Researcher: This site on guanylate kinase from Prochlorococcus marinus sets aromatic rings among acidic side chains and exposed backbone. A binder has to cover the greasy parts while giving the polar groups partners in place of water.

The target sequence is: MSSLGNLTVLTGPSGVGKGTIVRKILESHSDVWLSISATTRQPRSGEIDGEHYFFLEKKQFQEIIDKDGFLEWASFSNNFYGTPKKIVKEKIEKGTNVLLEIELEGARQIRKSFPEAFQIFLAPPNLYELEKRIRGRGTETEESIRDRLSIAEKELIAQKEFDAVVINEDIEKAFKEIEGFMGLKL

The starting minibinder, 83 residues long, is: EDELLRELRSPETRARVRAVFGEYGAPDVAEEILRARSVEEVARLLERFAERQGMSRNELLKVIVRMFQPSGNNGIHELFRLI

Modelled complex:
């Protein structure tokens, strides 16, 4: 089809299985590059700059904002997170299939900053199944569970904003559907 | 029998295919797709259409999704592997 790469965006509520899907893609397809976010938070033990995140000072991050250098960015817990535009475009120009796992608000920004991206929403079969997965971890308070489900409900309403919705009832089936959308070969 | 070809026989899907390609001034492409006998032939027709239109793969994928929504299990992901 084309010598250029592609950008695929994967969004979905916490607990839906995005991480498992991403891991399966990366294990099966060495030609997929998972986008590395920039952040202003300090590295944790074991984290490596340029591998887990691009760790920036707040001033550096702001300079990139001022130059319109992010595909998307947001603040969380007094830190900034964002997807650097330059490296994504460079990977695409070299024929790389870029995968970007981001939250709903980030996806909305990318529809404006990179409308060519194909955006996939990974959804649970229904909210009841998502609740079971969250509760099954056994580490959440009732208030935390309620808050996460409220956020997830709003995200599920937003799935209409995406190019495609993949229902994660069976992880292998969802994985194969996403492989197909990304054009990945066996 | 392929799920995609079965879906293309659905009156609702046939109407969507015609509407989508009508927007592009390409009703002949719609009829070729609706007569196709294999998923591979559908893929080739879509690739030729995209080339003529100057579409990227992702732009073509967005067209295809409009043709087959919202049925879910219509074999569309196998088509995407071919293009």
């Amino acid at each position: 089809m084309s010598s250029l790469g592609n950008l695929t965006v994967l969004t979905g509520p916490s607990g839906v299985g995005k991480g498992t899907i991403v891991r399966k893609i990366l294990e099966s397809h060495s030609d997929v590059w998972l986008s590395i976010s920039a952040t202003t938070r300090q590295p944790r033990s074991g984290e490596i700059d340029g591998e887990h995140y691009f760790f920036l000072e707040k001033k550096q991050f702001q300079e990139i904002i001022d130059k319109d250098g992010f595909l998307e960015w947001a603040s969380f817990s007094n830190n900034f997170y964002g997807t650097p535009k330059k490296i994504v475009k460079e990977k695409i120009e070299k024929g790389t299939n870029v995968l970007l796992e981001i939250e709903l608000e980030g996806a909305r920004q990318i529809r404006k900053s990179f409308p060519e991206a194909f955006q996939i929403f990974l959804a649970p079969p229904n909210l009841y199944e998502l609740e079971k997965r969250i509760r099954g971890r056994g580490t959440e308070t009732e208030e935390s569970i309620r808050d996460r489900l409220s956020i997830a409900e709003k995200e599920l309403i937003a799935q209409k904003e995406f190019d495609a919705v993949v229902i994660n009832e069976d992880i292998e089936k969802a994985f194969k559907e996403i492989e197909g959308f990304m054009g990945l070969k066996l | 029998e392929d799920e995609l070809l079965r879906e293309l026989r659905s009156p609702e899907t046939r109407a969507r295919v015609r509407a989508v390609f009508g927007e592009y001034g390409a009703p002949d492409v719609a009829e070729e797709i609706l007569r196709a006998r294999s998923v591979e032939e559908v893929a080739r027709l879509l690739e030729r259409f995209a080339e003529r239109q100057g579409m990227s793969r992702n732009e073509l994928l967005k067209v295809i999704v409009r043709m087959f929504q919202p049925s879910g299990n219509n074999g569309i992901h196998e088509l995407f592997r071919l293009i």

Modeller: Every structure and binding outcome here is computed rather than measured. Initially, binder Leu61 and Val65 rest on target Phe118, and binder Phe80 on target Gly180 and Phe181. Binder Arg57, Asn58, Lys62 and Arg81 hydrogen-bond to the target's backbone. Each round is compared with the baseline, the best design so far.

Researcher: What's the predicted binding outcome of Ser56Thr/Glu59Gln?

Modeller: A slight improvement, so this becomes the baseline. Neither old residue has a steady contact, and both new ones graze target Glu116. Removing a negative charge near that glutamate may help, though the substitutions aren't tested separately.

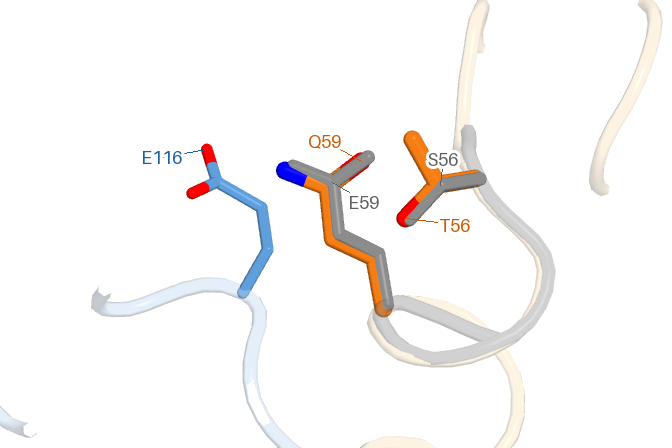
Ser56Thr/Glu59Gln beside target Glu116, with old side chains gray, new ones orange and target residues blue. Throughout, dashed lines are the polar contacts of just the one model drawn; the text follows the consensus of the predictions, so the two can differ.

Researcher: Is the interaction likely to be reinforced by Arg57Tyr/Pro70Val?

Modeller: No, it is predicted to be undermined, and the baseline stays. The tyrosine keeps the backbone hydrogen bond to target Phe181 and adds others to Gly180 and Gly183, while the valine meets Phe181. However, binder Asn58 leaves target Phe118, and binder Arg81 loses its bond to target Lys176, which may outweigh the gains.

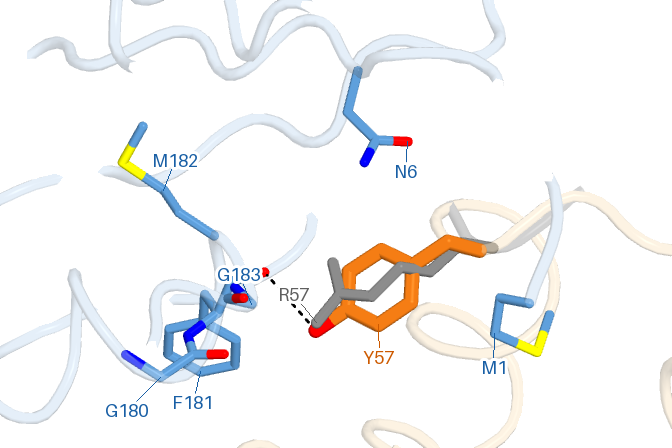
Arg57Tyr with target Met1, Asn6 and Gly180 through Gly183.

Researcher: Would the Asn58Phe/Lys62His/Arg81Asp variant bind better or worse than the baseline?

Modeller: Far worse in the prediction, and it is dropped. All three original residues bond to target backbone, and the lysine and arginine form salt bridges with target Asp163 and Glu179, respectively. The variant cannot be placed reliably, so losing these anchors is only a plausible explanation.

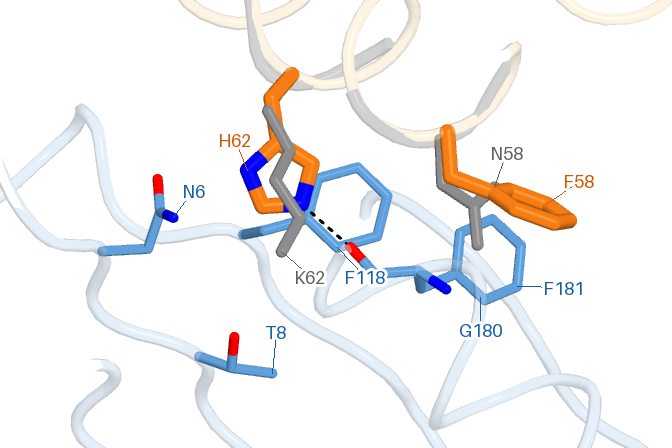
Asn58Phe/Lys62His near target Asn6, Phe118 and Phe181, with the old binder laid onto the new pose.

Researcher: Should I expect His77Val to leave binding intact, or change it?

Modeller: Expect a slight change for the better, which is carried forward. Like histidine, valine lies against target Glu177. Binder Asn73 now hydrogen-bonds to that glutamate and to the backbone of target Val165, perhaps because its smaller neighbour leaves room.

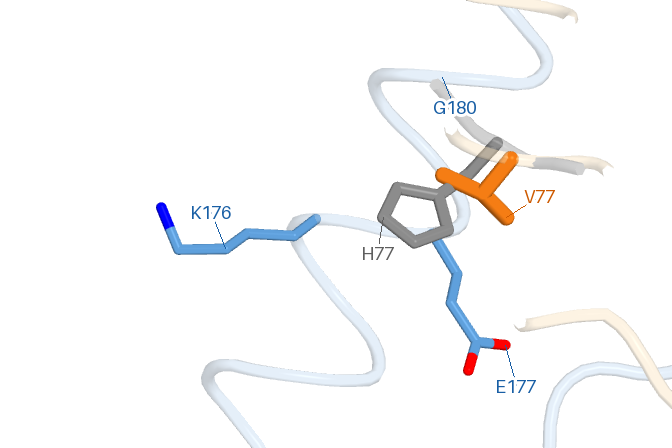
His77Val with target Lys176, Glu177 and Gly180.

Researcher: With Met55Leu/Gln69Ala, would you call the result a stronger or weaker binder?

Modeller: Neither; predicted binding is comparable, so the baseline stands. Neither position holds a steady target contact before or after, which probably explains the tolerance.

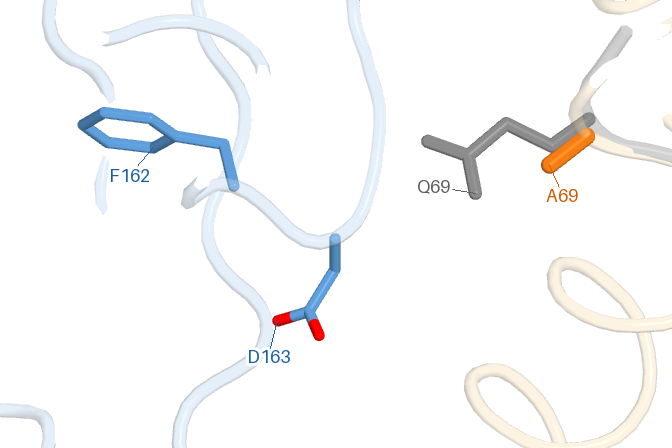
Gln69Ala with target Phe162 and Asp163.

Researcher: What happens to affinity when Glu3Phe/Asn73Ile is introduced?

Modeller: Predicted affinity falls, and the pair is discarded. Binder position 3 has no lasting contact either way. The isoleucine still touches target Glu177 and Phe181, but its hydrocarbon side chain cannot make asparagine's hydrogen bonds, a likely cost.

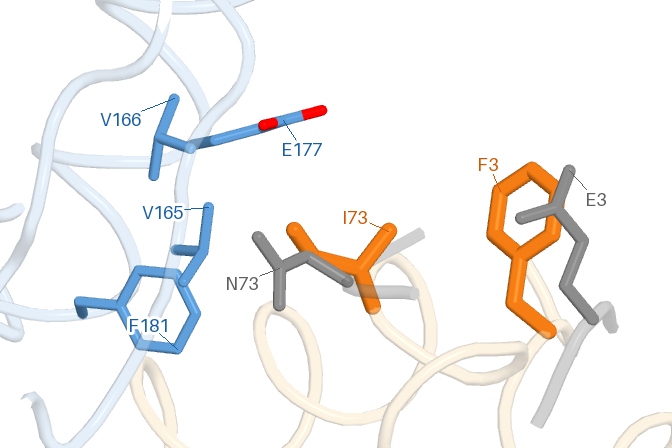
Glu3Phe/Asn73Ile with target Val165, Val166, Glu177 and Phe181.

Researcher: What's the binding outcome of Thr56Arg/Phe80Asn?

Modeller: A slight predicted improvement, giving a new baseline. The arginine reaches target Leu4 and forms a salt bridge with target Glu116. The asparagine trades ring packing on target Phe181 for hydrogen bonds to the backbone there and at Gly180. Either substitution could be responsible.

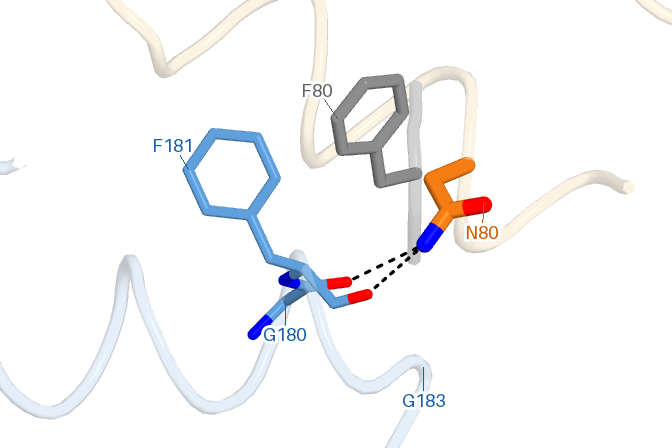
Phe80Asn with target Gly180, Phe181 and Gly183.

Researcher: Is Phe21Leu/Met55Leu/Asn80Phe likely to reinforce the interaction?

Modeller: No, the modelled interaction weakens, so the baseline holds. Neither leucine engages the target, and binder position 80 swaps its hydrogen bonds back for packing. Binder Asn58 also loses contacts with target Asn6, Leu7 and Phe118, so a loosened anchor may contribute.

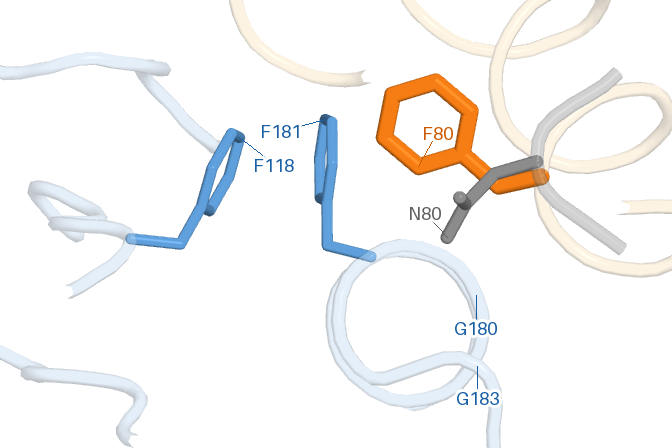
Asn80Phe with target Phe118, Gly180, Phe181 and Gly183.

Researcher: Would Ile76Lys bind better or worse than the baseline?

Modeller: Slightly worse, as computed, and it isn't kept. Isoleucine rests against target Phe181, whereas lysine finds no steady partner. Binder Asn73 also loses its hydrogen bonds, and either loss could matter.

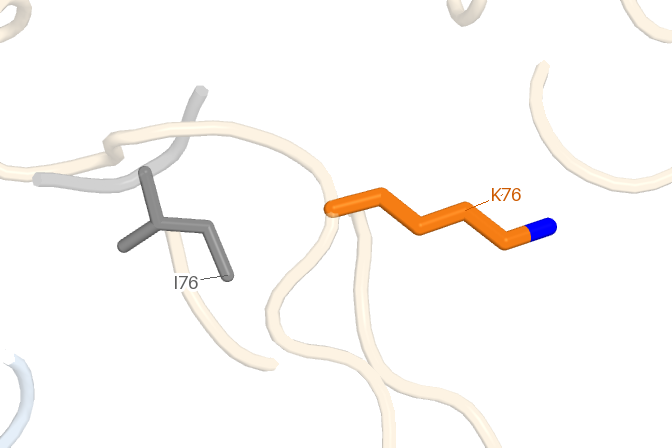
Ile76Lys, with the old binder laid onto the new pose and no target residue close enough to draw.

Researcher: Should I expect Val65Arg/Val77Ser/Asn80Ile to leave binding intact?

Modeller: Expect a change for the worse, leaving the baseline in place. The arginine exchanges valine's contact with target Phe118 for backbone bonds to target Phe162 and Asp163. The serine gives up packing on target Glu177, Gly180 and Phe181, while the isoleucine packs where asparagine hydrogen-bonded. With binder Asn73's bonds gone too, the new contacts apparently don't compensate.

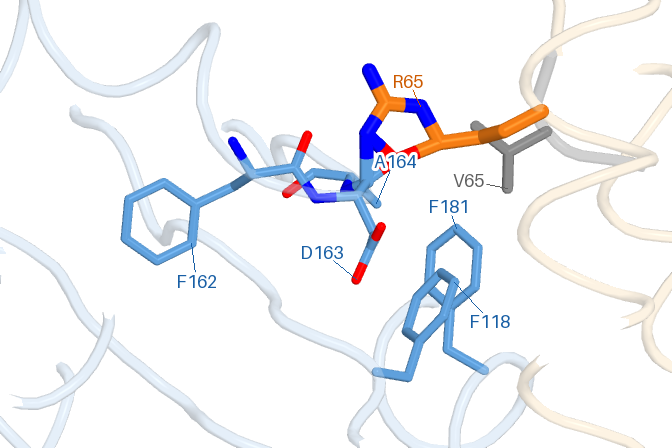
Val65Arg with target Phe118, Phe162, Asp163, Ala164 and Phe181.

Researcher: If Leu61Gly were made, would the binder be stronger or weaker?

Modeller: Far weaker by prediction, so the baseline keeps leucine. That side chain covers target Phe118 and Phe181, whereas glycine hardly reaches Phe118. This probably leaves a hydrophobic gap, and binder Asn73 again loses its hydrogen bonds.

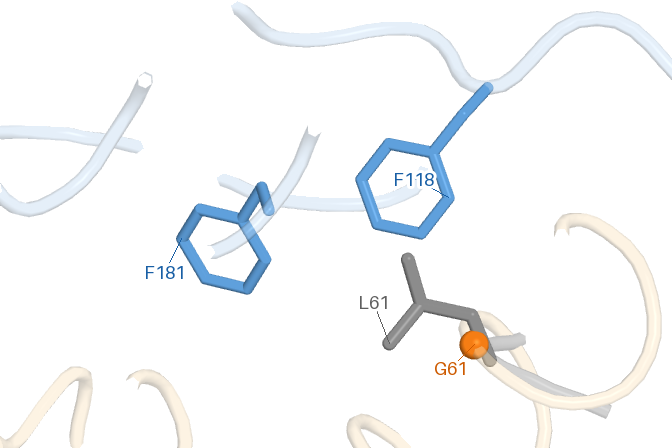
Leu61Gly with target Phe118 and Phe181.

Researcher: What happens to affinity with Arg16Asn/Arg56Thr/Asn74Glu?

Modeller: Computed affinity rises, and all three enter the baseline. Binder position 16 has no steady contact, position 56 surrenders its salt bridge to target Glu116, and position 74 stops brushing target Lys173 and Glu177. The contacts don't explain this gain.

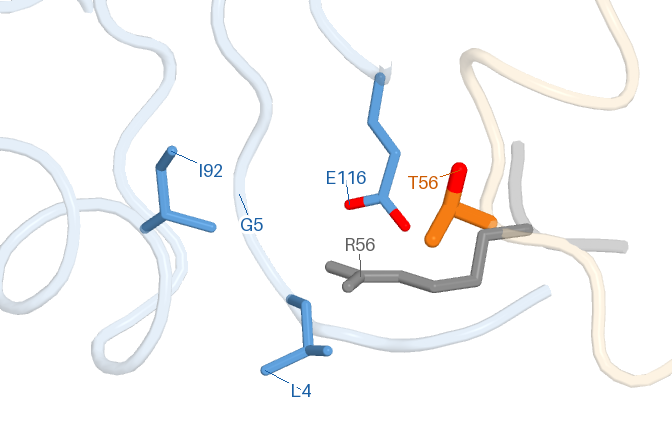
Arg56Thr with target Leu4, Gly5, Ile92 and Glu116.

Researcher: What's the binding outcome of Ile33Val/Ile76Lys/Asn80Phe?

Modeller: No meaningful predicted shift, and no new baseline. Binder position 33 makes no steady contact, and position 76 only skims target Phe181 either way. The phenylalanine replaces backbone bonds with packing on that ring, while binder Leu61 loses its contact there. Gains and losses may cancel.

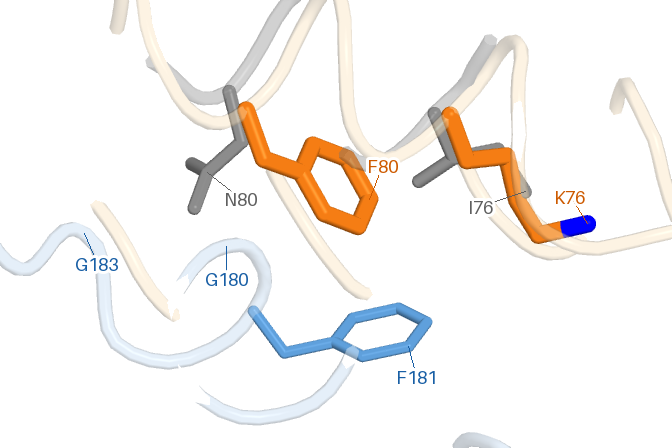
Ile76Lys/Asn80Phe with target Gly180, Phe181 and Gly183.

Researcher: Is the interaction likely to be reinforced by Leu61Gly/Ile76Lys/Asn80Phe?

Modeller: Yes, it is predicted to be reinforced, and this becomes the baseline. The glycine and lysine scarcely meet the target, but binder Phe80, replacing asparagine's backbone bonds, now spans target Phe118 and Phe181, the rings leucine covered. Glycine alone is very costly, and the other two substitutions are neutral alongside Ile33Val. I infer that they work together, with phenylalanine filling space that leucine vacates.

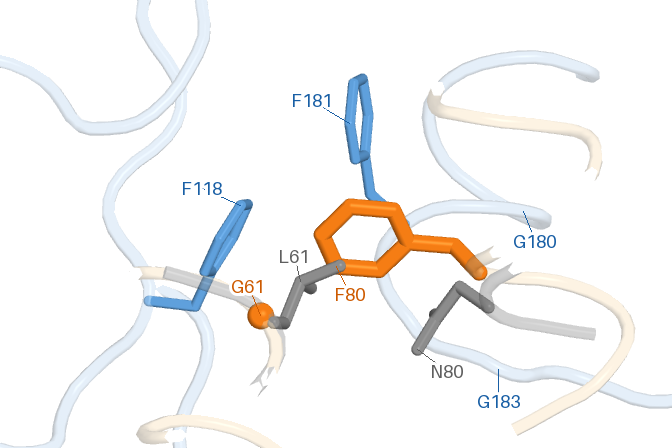
Leu61Gly/Asn80Phe with target Phe118, Gly180, Phe181 and Gly183.

Researcher: Would Arg57Tyr alone bind better or worse than this baseline?

Modeller: Neither; it is modelled as about the same, so arginine stays. Tyrosine replaces the backbone bond to target Phe181 with bonds to Gly180 and Gly183, and lies against target Met1, Asn6 and Met182. A broader footprint need not improve predicted binding.

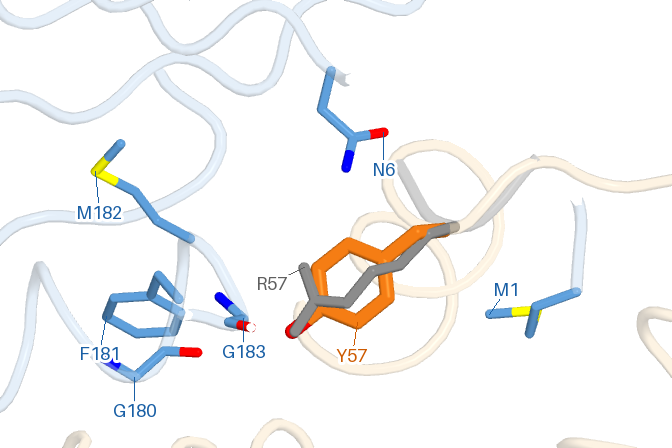
Arg57Tyr with target Met1, Asn6 and Gly180 through Gly183.

Researcher: Should I expect Gln59Lys/Gly61Leu/Lys76Ile to leave binding intact, or change it?

Modeller: Expect a large change for the worse, so these are set aside. Binder position 59 still just grazes target Glu116. The leucine and isoleucine pack against target Phe118 and Phe181, respectively, but binder Arg57 loses its backbone bond. Crowding around binder Phe80 is possible, though the contacts don't account for so large a drop, and Gln59Lys may contribute.

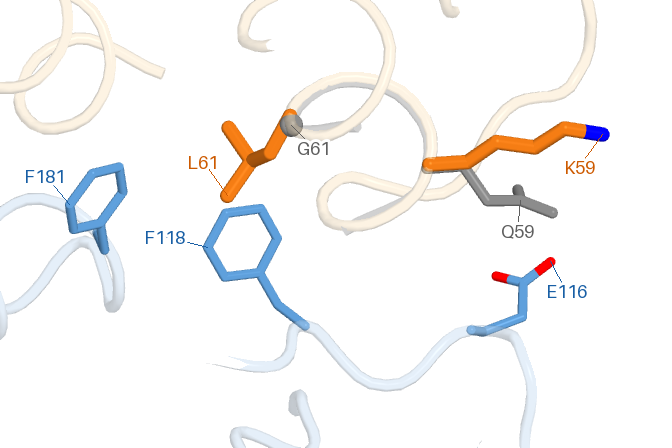
Gln59Lys/Gly61Leu with target Glu116, Phe118 and Phe181.

Researcher: Which design comes out best overall?

Modeller: The one from the Leu61Gly/Ile76Lys/Asn80Phe round, predicted to bind far better than the start, with a confidently modelled interface. Its net substitutions are Arg16Asn/Ser56Thr/Glu59Gln/Leu61Gly/Asn74Glu/Ile76Lys/His77Val.

Its sequence is: EDELLRELRSPETRANVRAVFGEYGAPDVAEEILRARSVEEVARLLERFAERQGMTRNQLGKVIVRMFQPSGNEGKVELFRLI

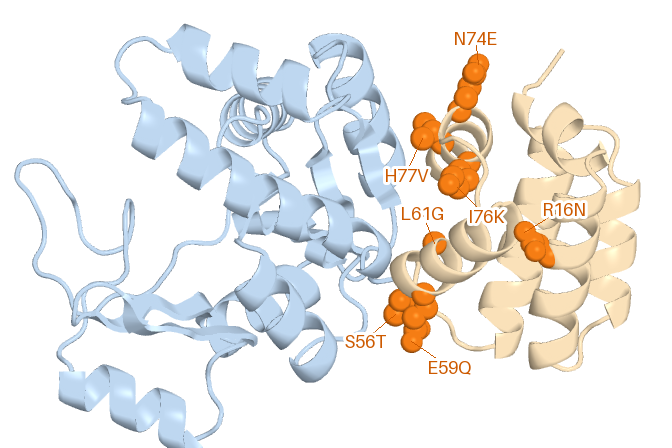
The whole final complex, with the target pale blue, the binder pale orange and side chains that differ from the start as orange spheres.

Researcher: So what does this target want from a binder?

Modeller: The predictions favor hydrophobic cover over target Phe118 and Phe181, supplied by an aromatic residue at binder position 80 and compact valines at 65 and 77. Glycine at binder position 61 is favored in the company of Phe80 and Lys76; with Asn80 and Ile76, leucine does far better.

Around that patch, they favor polar side chains that reach backbone. Binder Asn58 bonds to target Leu7 and Glu116, and binder Lys62 to target Pro115 and Ala117 while pairing with Asp163. Binder Asn73 links target Val165 and the Glu177 side chain, and binder Arg57 and Arg81 bond to target Phe181 and Lys176, respectively.

They argue against replacing the binder's anchors at 58, 62 and 81 together, losing Asn73's hydrogen bonds, or removing hydrophobic cover without a replacement. Binder positions 61, 76 and 80 are best chosen as a set.